# Designing a nanobody against a bacterial four helix bundle protein

The target is a bacterial four helix bundle protein, or possibly one domain of it: MSNMKNYKNLIVWQKAHANDVMVIELIESFKNCISLNVIGRQLMKFITSMSADIAEGHQSFVGKRYSAFLNYALRSTYGSDNWLTLSVDSPRLNGKIDKALLESIRSRNIEVIKKLSTIIKRLRKRSVTEQPHSLMA

The starting binder is this nanobody, numbered sequentially rather than by an antibody scheme: QVQLVESGGGLVQPGGSLRLSCVASGFTSRTPILNWFRQAPGKEREFVAGVLVRSGITYYADSVKGRFTVSRDDAKNTVYLQMNSLKPEDTGVYYCKRTFGYTGSELWGQGTQVTVSS

This is the structural model for those sequences.
Amino acid sequence: MSNMKNYKNLIVWQKAHANDVMVIELIESFKNCISLNVIGRQLMKFITSMSADIAEGHQSFVGKRYSAFLNYALRSTYGSDNWLTLSVDSPRLNGKIDKALLESIRSRNIEVIKKLSTIIKRLRKRSVTEQPHSLMA
Amino acid sequence: QVQLVESGGGLVQPGGSLRLSCVASGFTSRTPILNWFRQAPGKEREFVAGVLVRSGITYYADSVKGRFTVSRDDAKNTVYLQMNSLKPEDTGVYYCKRTFGYTGSELWGQGTQVTVSS
Repeated sequence: MSNMKNYKNLIVWQKAHANDVMVIELIESFKNCISLNVIGRQLMKFITSMSADIAEGHQSFVGKRYSAFLNYALRSTYGSDNWLTLSVDSPRLNGKIDKALLESIRSRNIEVIKKLSTIIKRLRKRSVTEQPHSLMA
Repeated sequence: QVQLVESGGGLVQPGGSLRLSCVASGFTSRTPILNWFRQAPGKEREFVAGVLVRSGITYYADSVKGRFTVSRDDAKNTVYLQMNSLKPEDTGVYYCKRTFGYTGSELWGQGTQVTVSS
């Protein structure tokens, strides 16, 4: 019985994890200023919460509780997008951010949102009609 | 002195392929982000593709996804841009850029011309 449930096999977690790595590199490339120090801390908070909630939900829970953790991850993704959007929309931050990397992170967040939403919908339907033996999502 | 040198540009027919190289010389420290940009005559530089040098994570503009691939040869301090299924719209001068966040320094190569025409 060595083939245990492993959150690292989830595509949505793999995508979220890659986004964590990308955000770390983005933050380390920020030109030093007060605004970007604050934005960087917020981005770290939200993007790391996203992947952590996916991992905890998958590994520890089934059914509605798993779905609840994926909803927490989804909310964290929107929080991350808010701060990325502020970084793009502020003219005073021009030249202080690697915009190409930032826009790639934003695009990848959309993919994670879509994956989470799909999984949440599947879990909602299963919790209504059947009792799951295992959620391998 | 640190320099970035692009090479591999040329004239190619639509549907053809080219591989660009970005060689870093004089580098003794790591630079985490390398982006490829291109500039057509009369237009602003546009992002094409990038790589996080240490992790190997790559990212692409929508216009080149599926056609262009970034790769690395760490032993040669080189990043490659493999360009397949080239279109006339891909014509331009291609630049590699490394980003430093601490002082706001950016390092650009001199560029290499890519021309896609029949």

All structures and binding outcomes here are computed predictions, not measurements.

## The CDR3 loop

If G104R is introduced into the binder's CDR3, binding is predicted to weaken. The original glycine only grazes target K31, and with arginine the complex cannot be modelled reliably. A long, positive side chain may be hard to fit beside a lysine. The starting sequence remains the working design, the best so far and the basis for each new variant.

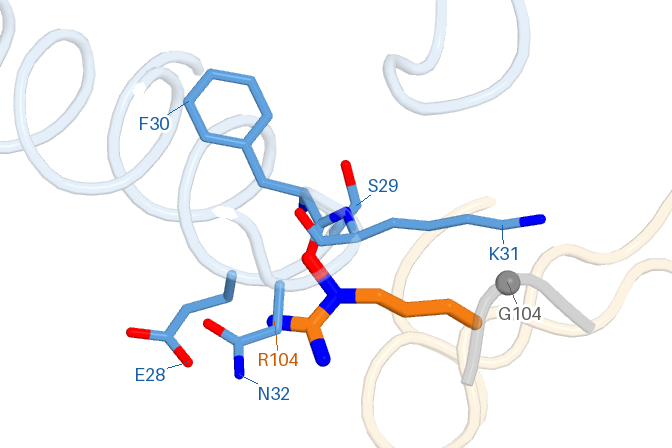
G104R near target residues E28 to N32, with the old side chain in gray, the new one in orange and the target's residues in blue. These views use one predicted model apiece and draw its polar contacts as dashes; the text counts only contacts that most of the models share.

T99I, also in CDR3, is evaluated next, and the predicted effect on binding is strongly unfavorable. Binder T99 hydrogen-bonds to target D98, while the isoleucine variant has no dependable binding geometry. Isoleucine is branched like threonine but lacks the hydroxyl, so it probably leaves the aspartate facing a group that cannot satisfy it. T99 stays.

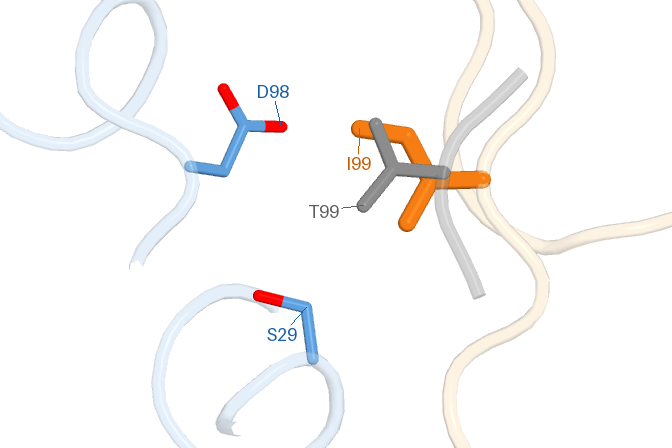
T99I with target S29 and D98.

Compared with the working design, G101E in CDR3 produces much tighter predicted binding. Glycine lightly touches target E28, S29 and F30, and glutamate just brushes E28 and S29. The gains appear elsewhere: binder P32 rests against target E25, binder R54 forms a salt bridge with E25, and binder K97 forms one with target D98. Glycine is unusually flexible, so replacing it may settle the loop and reseat the nanobody. G101E enters the working design.

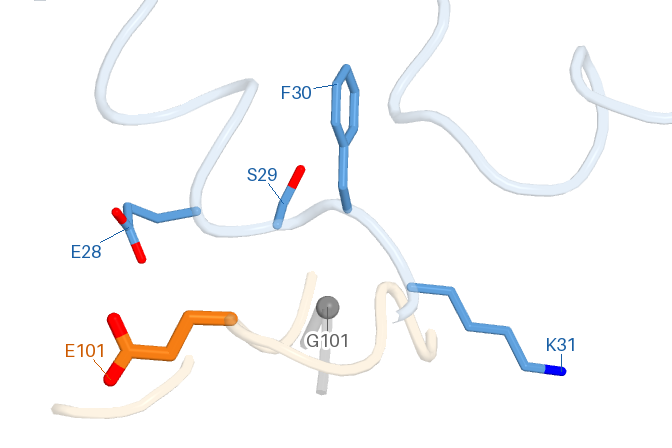
G101E beside target E28, S29, F30 and K31.

## Side chains across the three CDRs

For R54G in CDR2, the computed result is much weaker binding. The substitution removes the arginine that pairs with target E25, and the variant cannot be placed on the target with confidence. Losing the charge pair is a plausible cause, although glycine may also loosen CDR2. R54 is retained.

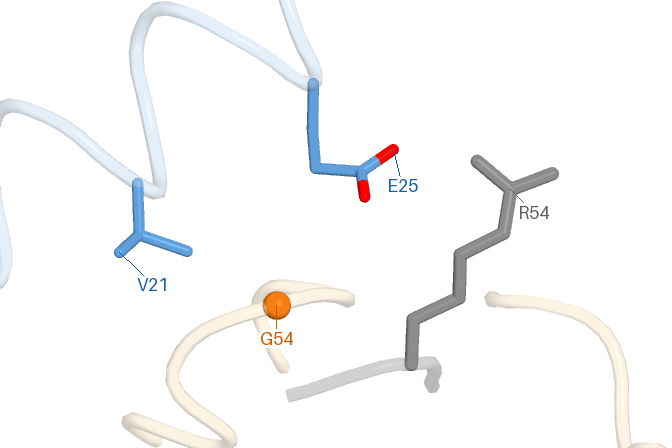
R54G, overlaid on the earlier design's pose, with target V21 and E25.

Predicted binding deteriorates sharply after I33K in CDR1. Binder I33 lies against target D98 and L101, and with lysine the model finds no convincing arrangement. A positive charge near an aspartate looks attractive, but this position also covers a leucine, and a compact hydrophobic side chain probably does that better. I33 is kept.

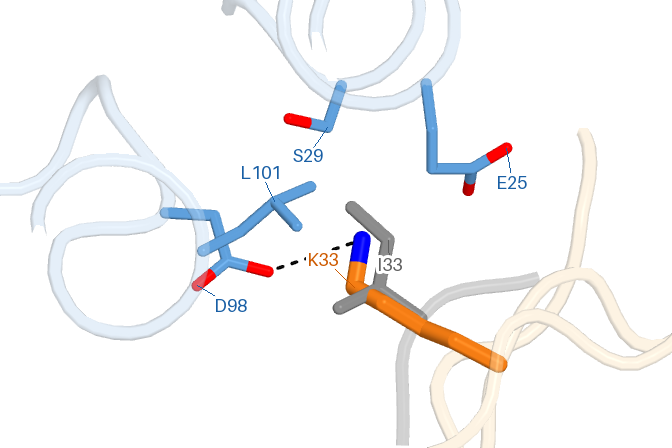
I33K among target E25, S29, D98 and L101.

The CDR3 pair F100D and T103S is flagged as probably binding far more loosely than the working design. Binder F100 skims target S29, whereas aspartate makes no lasting contact. Binder T103 brushes target S29, F30 and K31, and serine reaches only K31. The variant also loses the contact of binder P32 with target E25, along with the backbone-to-backbone hydrogen bonds from binder Y102 to target E28 and from binder G104 to target S29. This suggests a displaced CDR3, though either substitution could be responsible. Neither is kept.

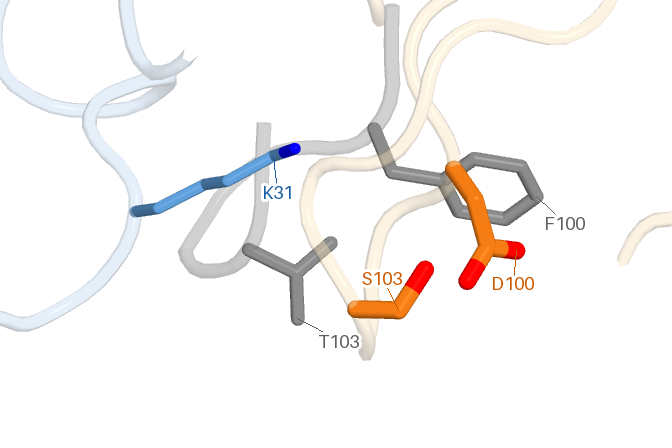
F100D and T103S, with target K31.

If T58D is introduced in CDR2, predicted binding stays about the same. Threonine and aspartate both hydrogen-bond to target R108 through the binder's backbone, which probably explains the tolerance. The new negative charge forms no salt bridge with that arginine. The working design keeps T58.

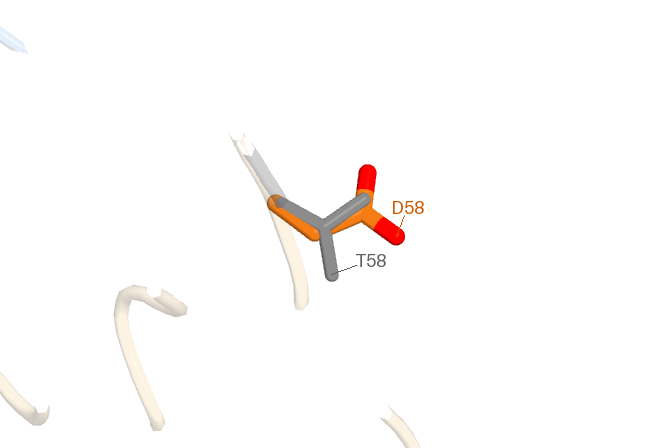
T58D, with no target residue close enough to be drawn.

S29L in the binder's CDR1 and E101G in CDR3 are evaluated together, and the prediction is strongly unfavorable. Binder position 29 has no persistent contact as either serine or leucine. The restored glycine again grazes target E28, S29 and F30, while binder P32 and R54 lose their contacts with target E25. Those contacts arrived with G101E, so the reversion is the likelier cause, although S29L may contribute. Both are dropped.

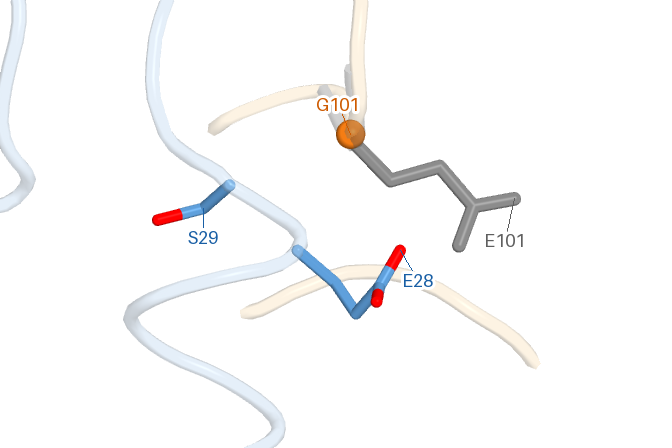
E101G beside target E28 and S29.

Relative to the working design, Y59M in CDR2 produces far looser predicted binding. Binder Y59 sits against target M22, L101 and S104, bridging helices that are distant in sequence. With methionine the binding geometry becomes uncertain. Methionine is hydrophobic too, but its flexible chain probably cannot stand in for a broad, rigid ring. Y59 stays.

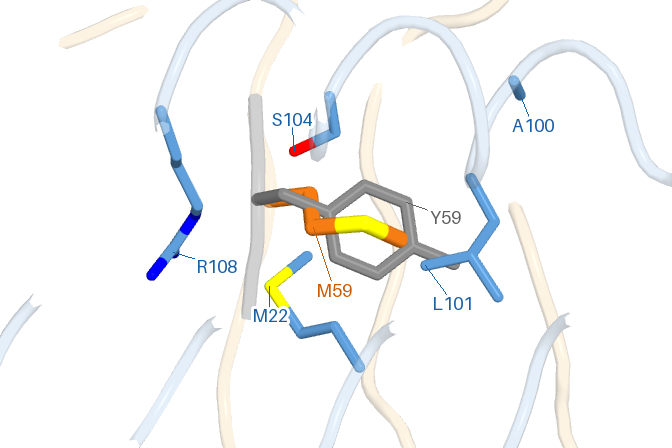
Y59M, overlaid on the earlier design's pose, with target M22, A100, L101, S104 and R108.

## CDR3 and the target loops

The computed result for E106Q in CDR3 is tighter binding. Binder E106 has no regular contact with the target, whereas glutamine comes into light contact with target I97 and D98. The two side chains are similar in size, so the likely benefit is the removal of a negative charge near D98. E106Q joins G101E in the working design.

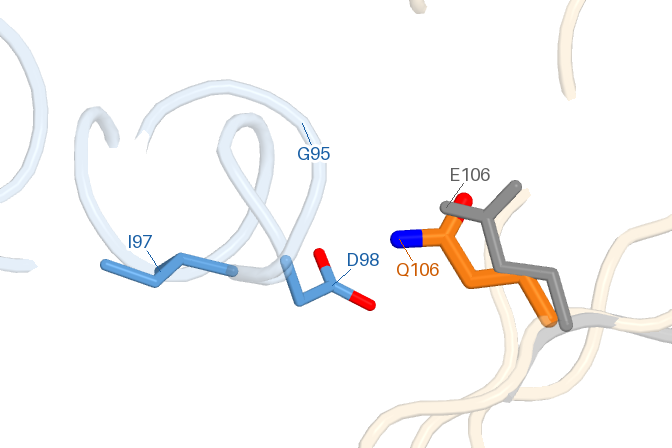
E106Q near target G95, I97 and D98.

Modelled binding falls steeply after T99H and F100L in CDR3. Binder T99 both nestles against target D98 and hydrogen-bonds to it. Histidine leans on target I97 and D98 but loses the bond, and leucine gives up the slight contact of binder F100 with target S29. The effects cannot be separated, but the result agrees with T99I in suggesting that a small hydroxyl side chain suits position 99. The pair is set aside.

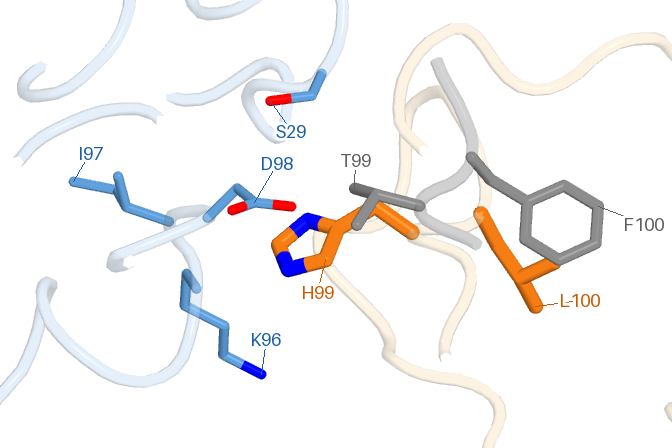
T99H and F100L with target S29, K96, I97 and D98.

L34M in CDR1 with E101G in CDR3 is flagged as probably a far looser binder than the working design. Binder position 34 has no stable target contact before or after, and position 101 brushes target E28 and S29 either way. Elsewhere, binder I57 leaves target A18, binder K97 loses its salt bridge with target D98, and binder G104 loses its backbone bond with target S29. L34M is not tested alone, but this repeated setback with glycine fits the idea that E101 organizes the interface indirectly. Neither is carried forward.

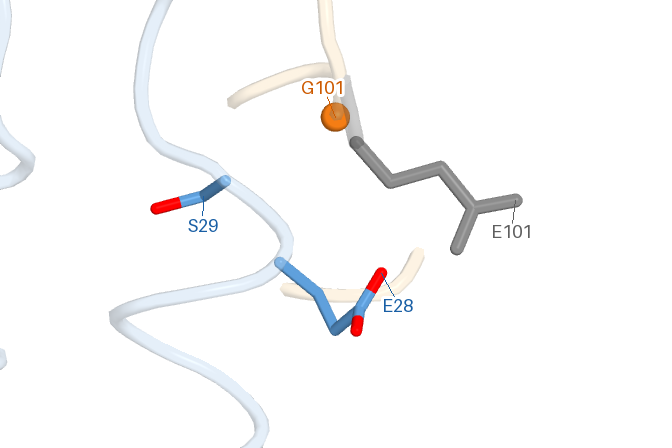
E101G with target E28 and S29.

If G104L is introduced in CDR3, binding is expected to weaken greatly. Leucine keeps the glycine's backbone hydrogen bond with target S29 and adds contacts with target S29, K96, I97 and D98, but binder T99 no longer nestles against D98. More contact need not mean a better fit. Taken with G104R, this suggests that a large side chain here crowds the loop or restricts a shape that glycine allows. G104 remains.

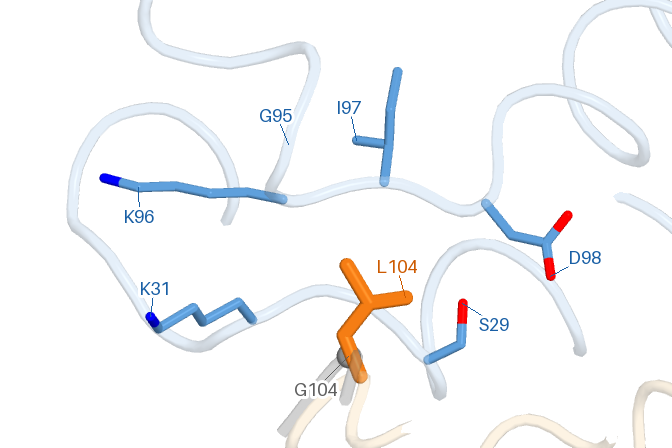
G104L among target S29, K31 and G95 to D98.

## The CDR2 patch and the middle of CDR3

L52R in CDR2 and Y102F in CDR3 are evaluated as a pair, and the predicted effect is strongly unfavorable. In the working design, binder L52 fits against target M22, E25 and L101, and binder Y102 shares a backbone hydrogen bond with target E28. The variant gives no trustworthy complex. Y102F removes only a hydroxyl, while L52R puts a charge into a largely hydrophobic patch, making it the likelier, though unproven, cause. Both are discarded.

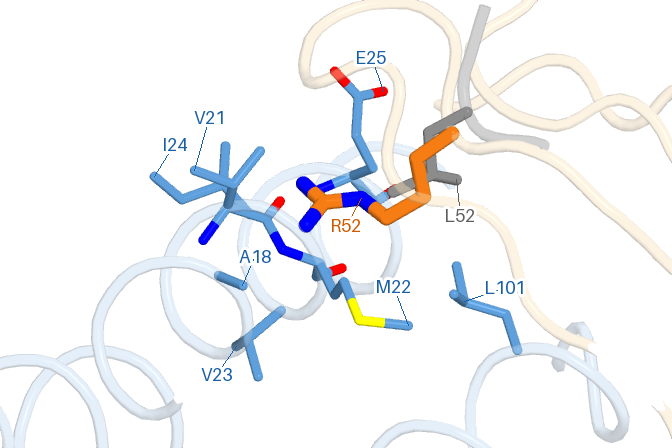
L52R, overlaid on the earlier design's pose, with target A18, V21 to E25 and L101.

Against the working design, Y59S in CDR2 gives much looser predicted binding. The ring that covers target M22, L101 and S104 is gone, and the binder's placement becomes unreliable. Serine offers a hydroxyl and methionine offered hydrophobic bulk, yet neither replaces tyrosine, which points to the aromatic ring as the useful feature. Y59 is again retained.

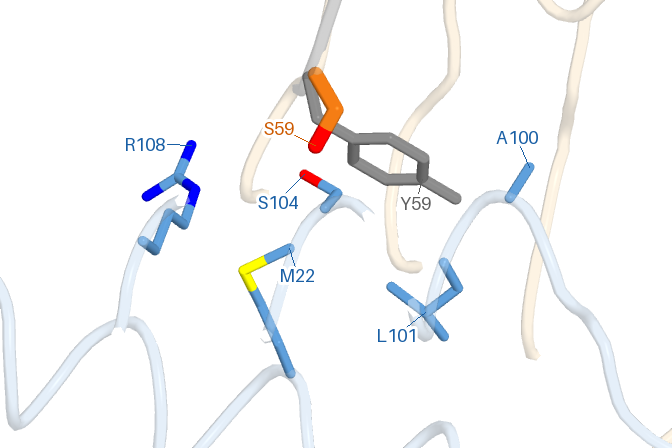
Y59S, overlaid on the earlier design's pose, with target M22, A100, L101, S104 and R108.

For F100H and E101R in CDR3, the computed result is much weaker binding. Histidine skims target S29 just as phenylalanine does. Where binder E101 only brushes target E28 and S29, arginine presses against E28 and forms a salt bridge with it. These contacts do not explain the decline, and either substitution may be responsible. The working design is unchanged.

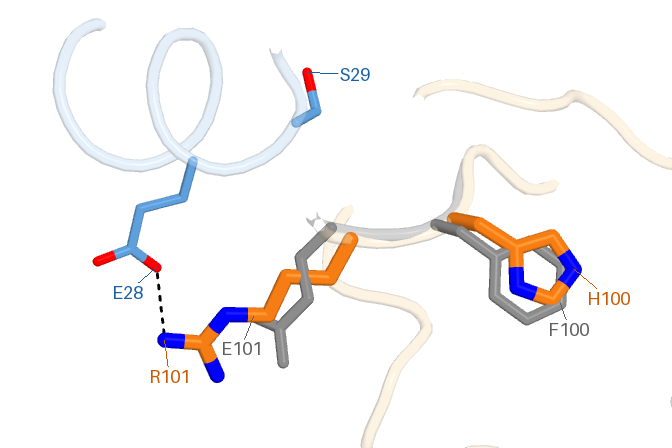
F100H and E101R beside target E28 and S29.

Predicted binding improves after L34A in CDR1 and Y102G in CDR3. Binder position 34 still makes no sustained target contact, and glycine at 102 preserves the backbone hydrogen bond with target E28, which evidently needs no ring. Binder Q106 gains a hydrogen bond to the backbone of target I97, while binder E101 moves close to target E28 despite their like charges. Smaller side chains may let CDR3 settle differently, but neither substitution can be credited alone. Both enter the working design.

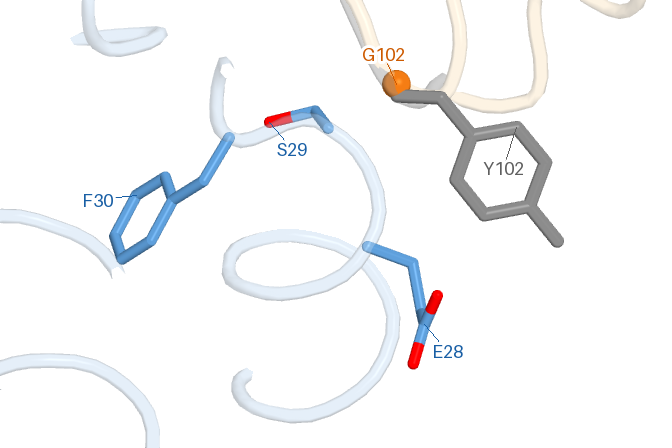
Y102G beside target E28, S29 and F30.

## The whole interface

The best design carries L34A, G101E, Y102G and E106Q. It has a confidently modelled interface and is predicted to bind far better than the starting nanobody.

Its sequence is: QVQLVESGGGLVQPGGSLRLSCVASGFTSRTPIANWFRQAPGKEREFVAGVLVRSGITYYADSVKGRFTVSRDDAKNTVYLQMNSLKPEDTGVYYCKRTFEGTGSQLWGQGTQVTVSS

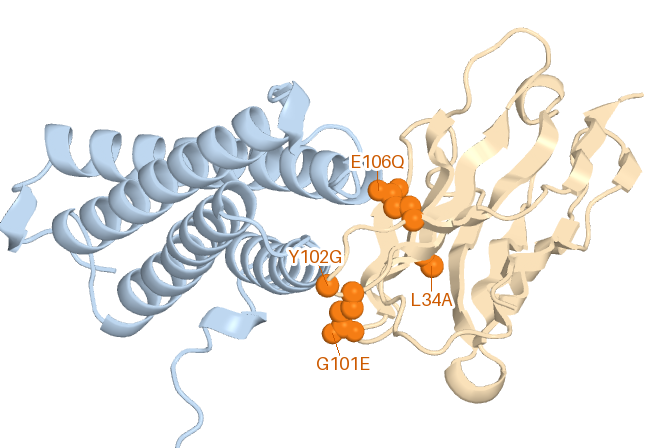
The final complex, with the target in pale blue, the binder in pale orange and the side chains that differ from the start as orange spheres.

On the target's helices, the predictions favor hydrophobic and aromatic cover. Binder I33, L52 and Y59 meet target L101, while binder L52, I57 and Y59 meet target M22. Binder F47 rests on target A100, though F47 and I57 are never varied. Position 58 reaches target R108 through its backbone and accepts threonine or aspartate.

Around target D98, the predictions favor polar partners: hydrogen bonds from binder N35 and T99, a salt bridge from binder K97, and neutral glutamine at binder position 106. Along target E28 and S29, they favor backbone bonding by binder positions 102 and 104, both glycine in the best design. Glutamate is the preferred residue among those tried at binder position 101, despite the nearby negative charge. Binder R54 is also worth keeping, although its salt bridge with target E25 is not among the final model's main contacts.

The predictions argue against lysine at binder position 33, losing the ring at 59 or the hydroxyl at 99, bulk at 104, and glycine at 54 or 101. Arginine at 52 and replacements of F100 are also suspect, though they are seen only in combination with other substitutions.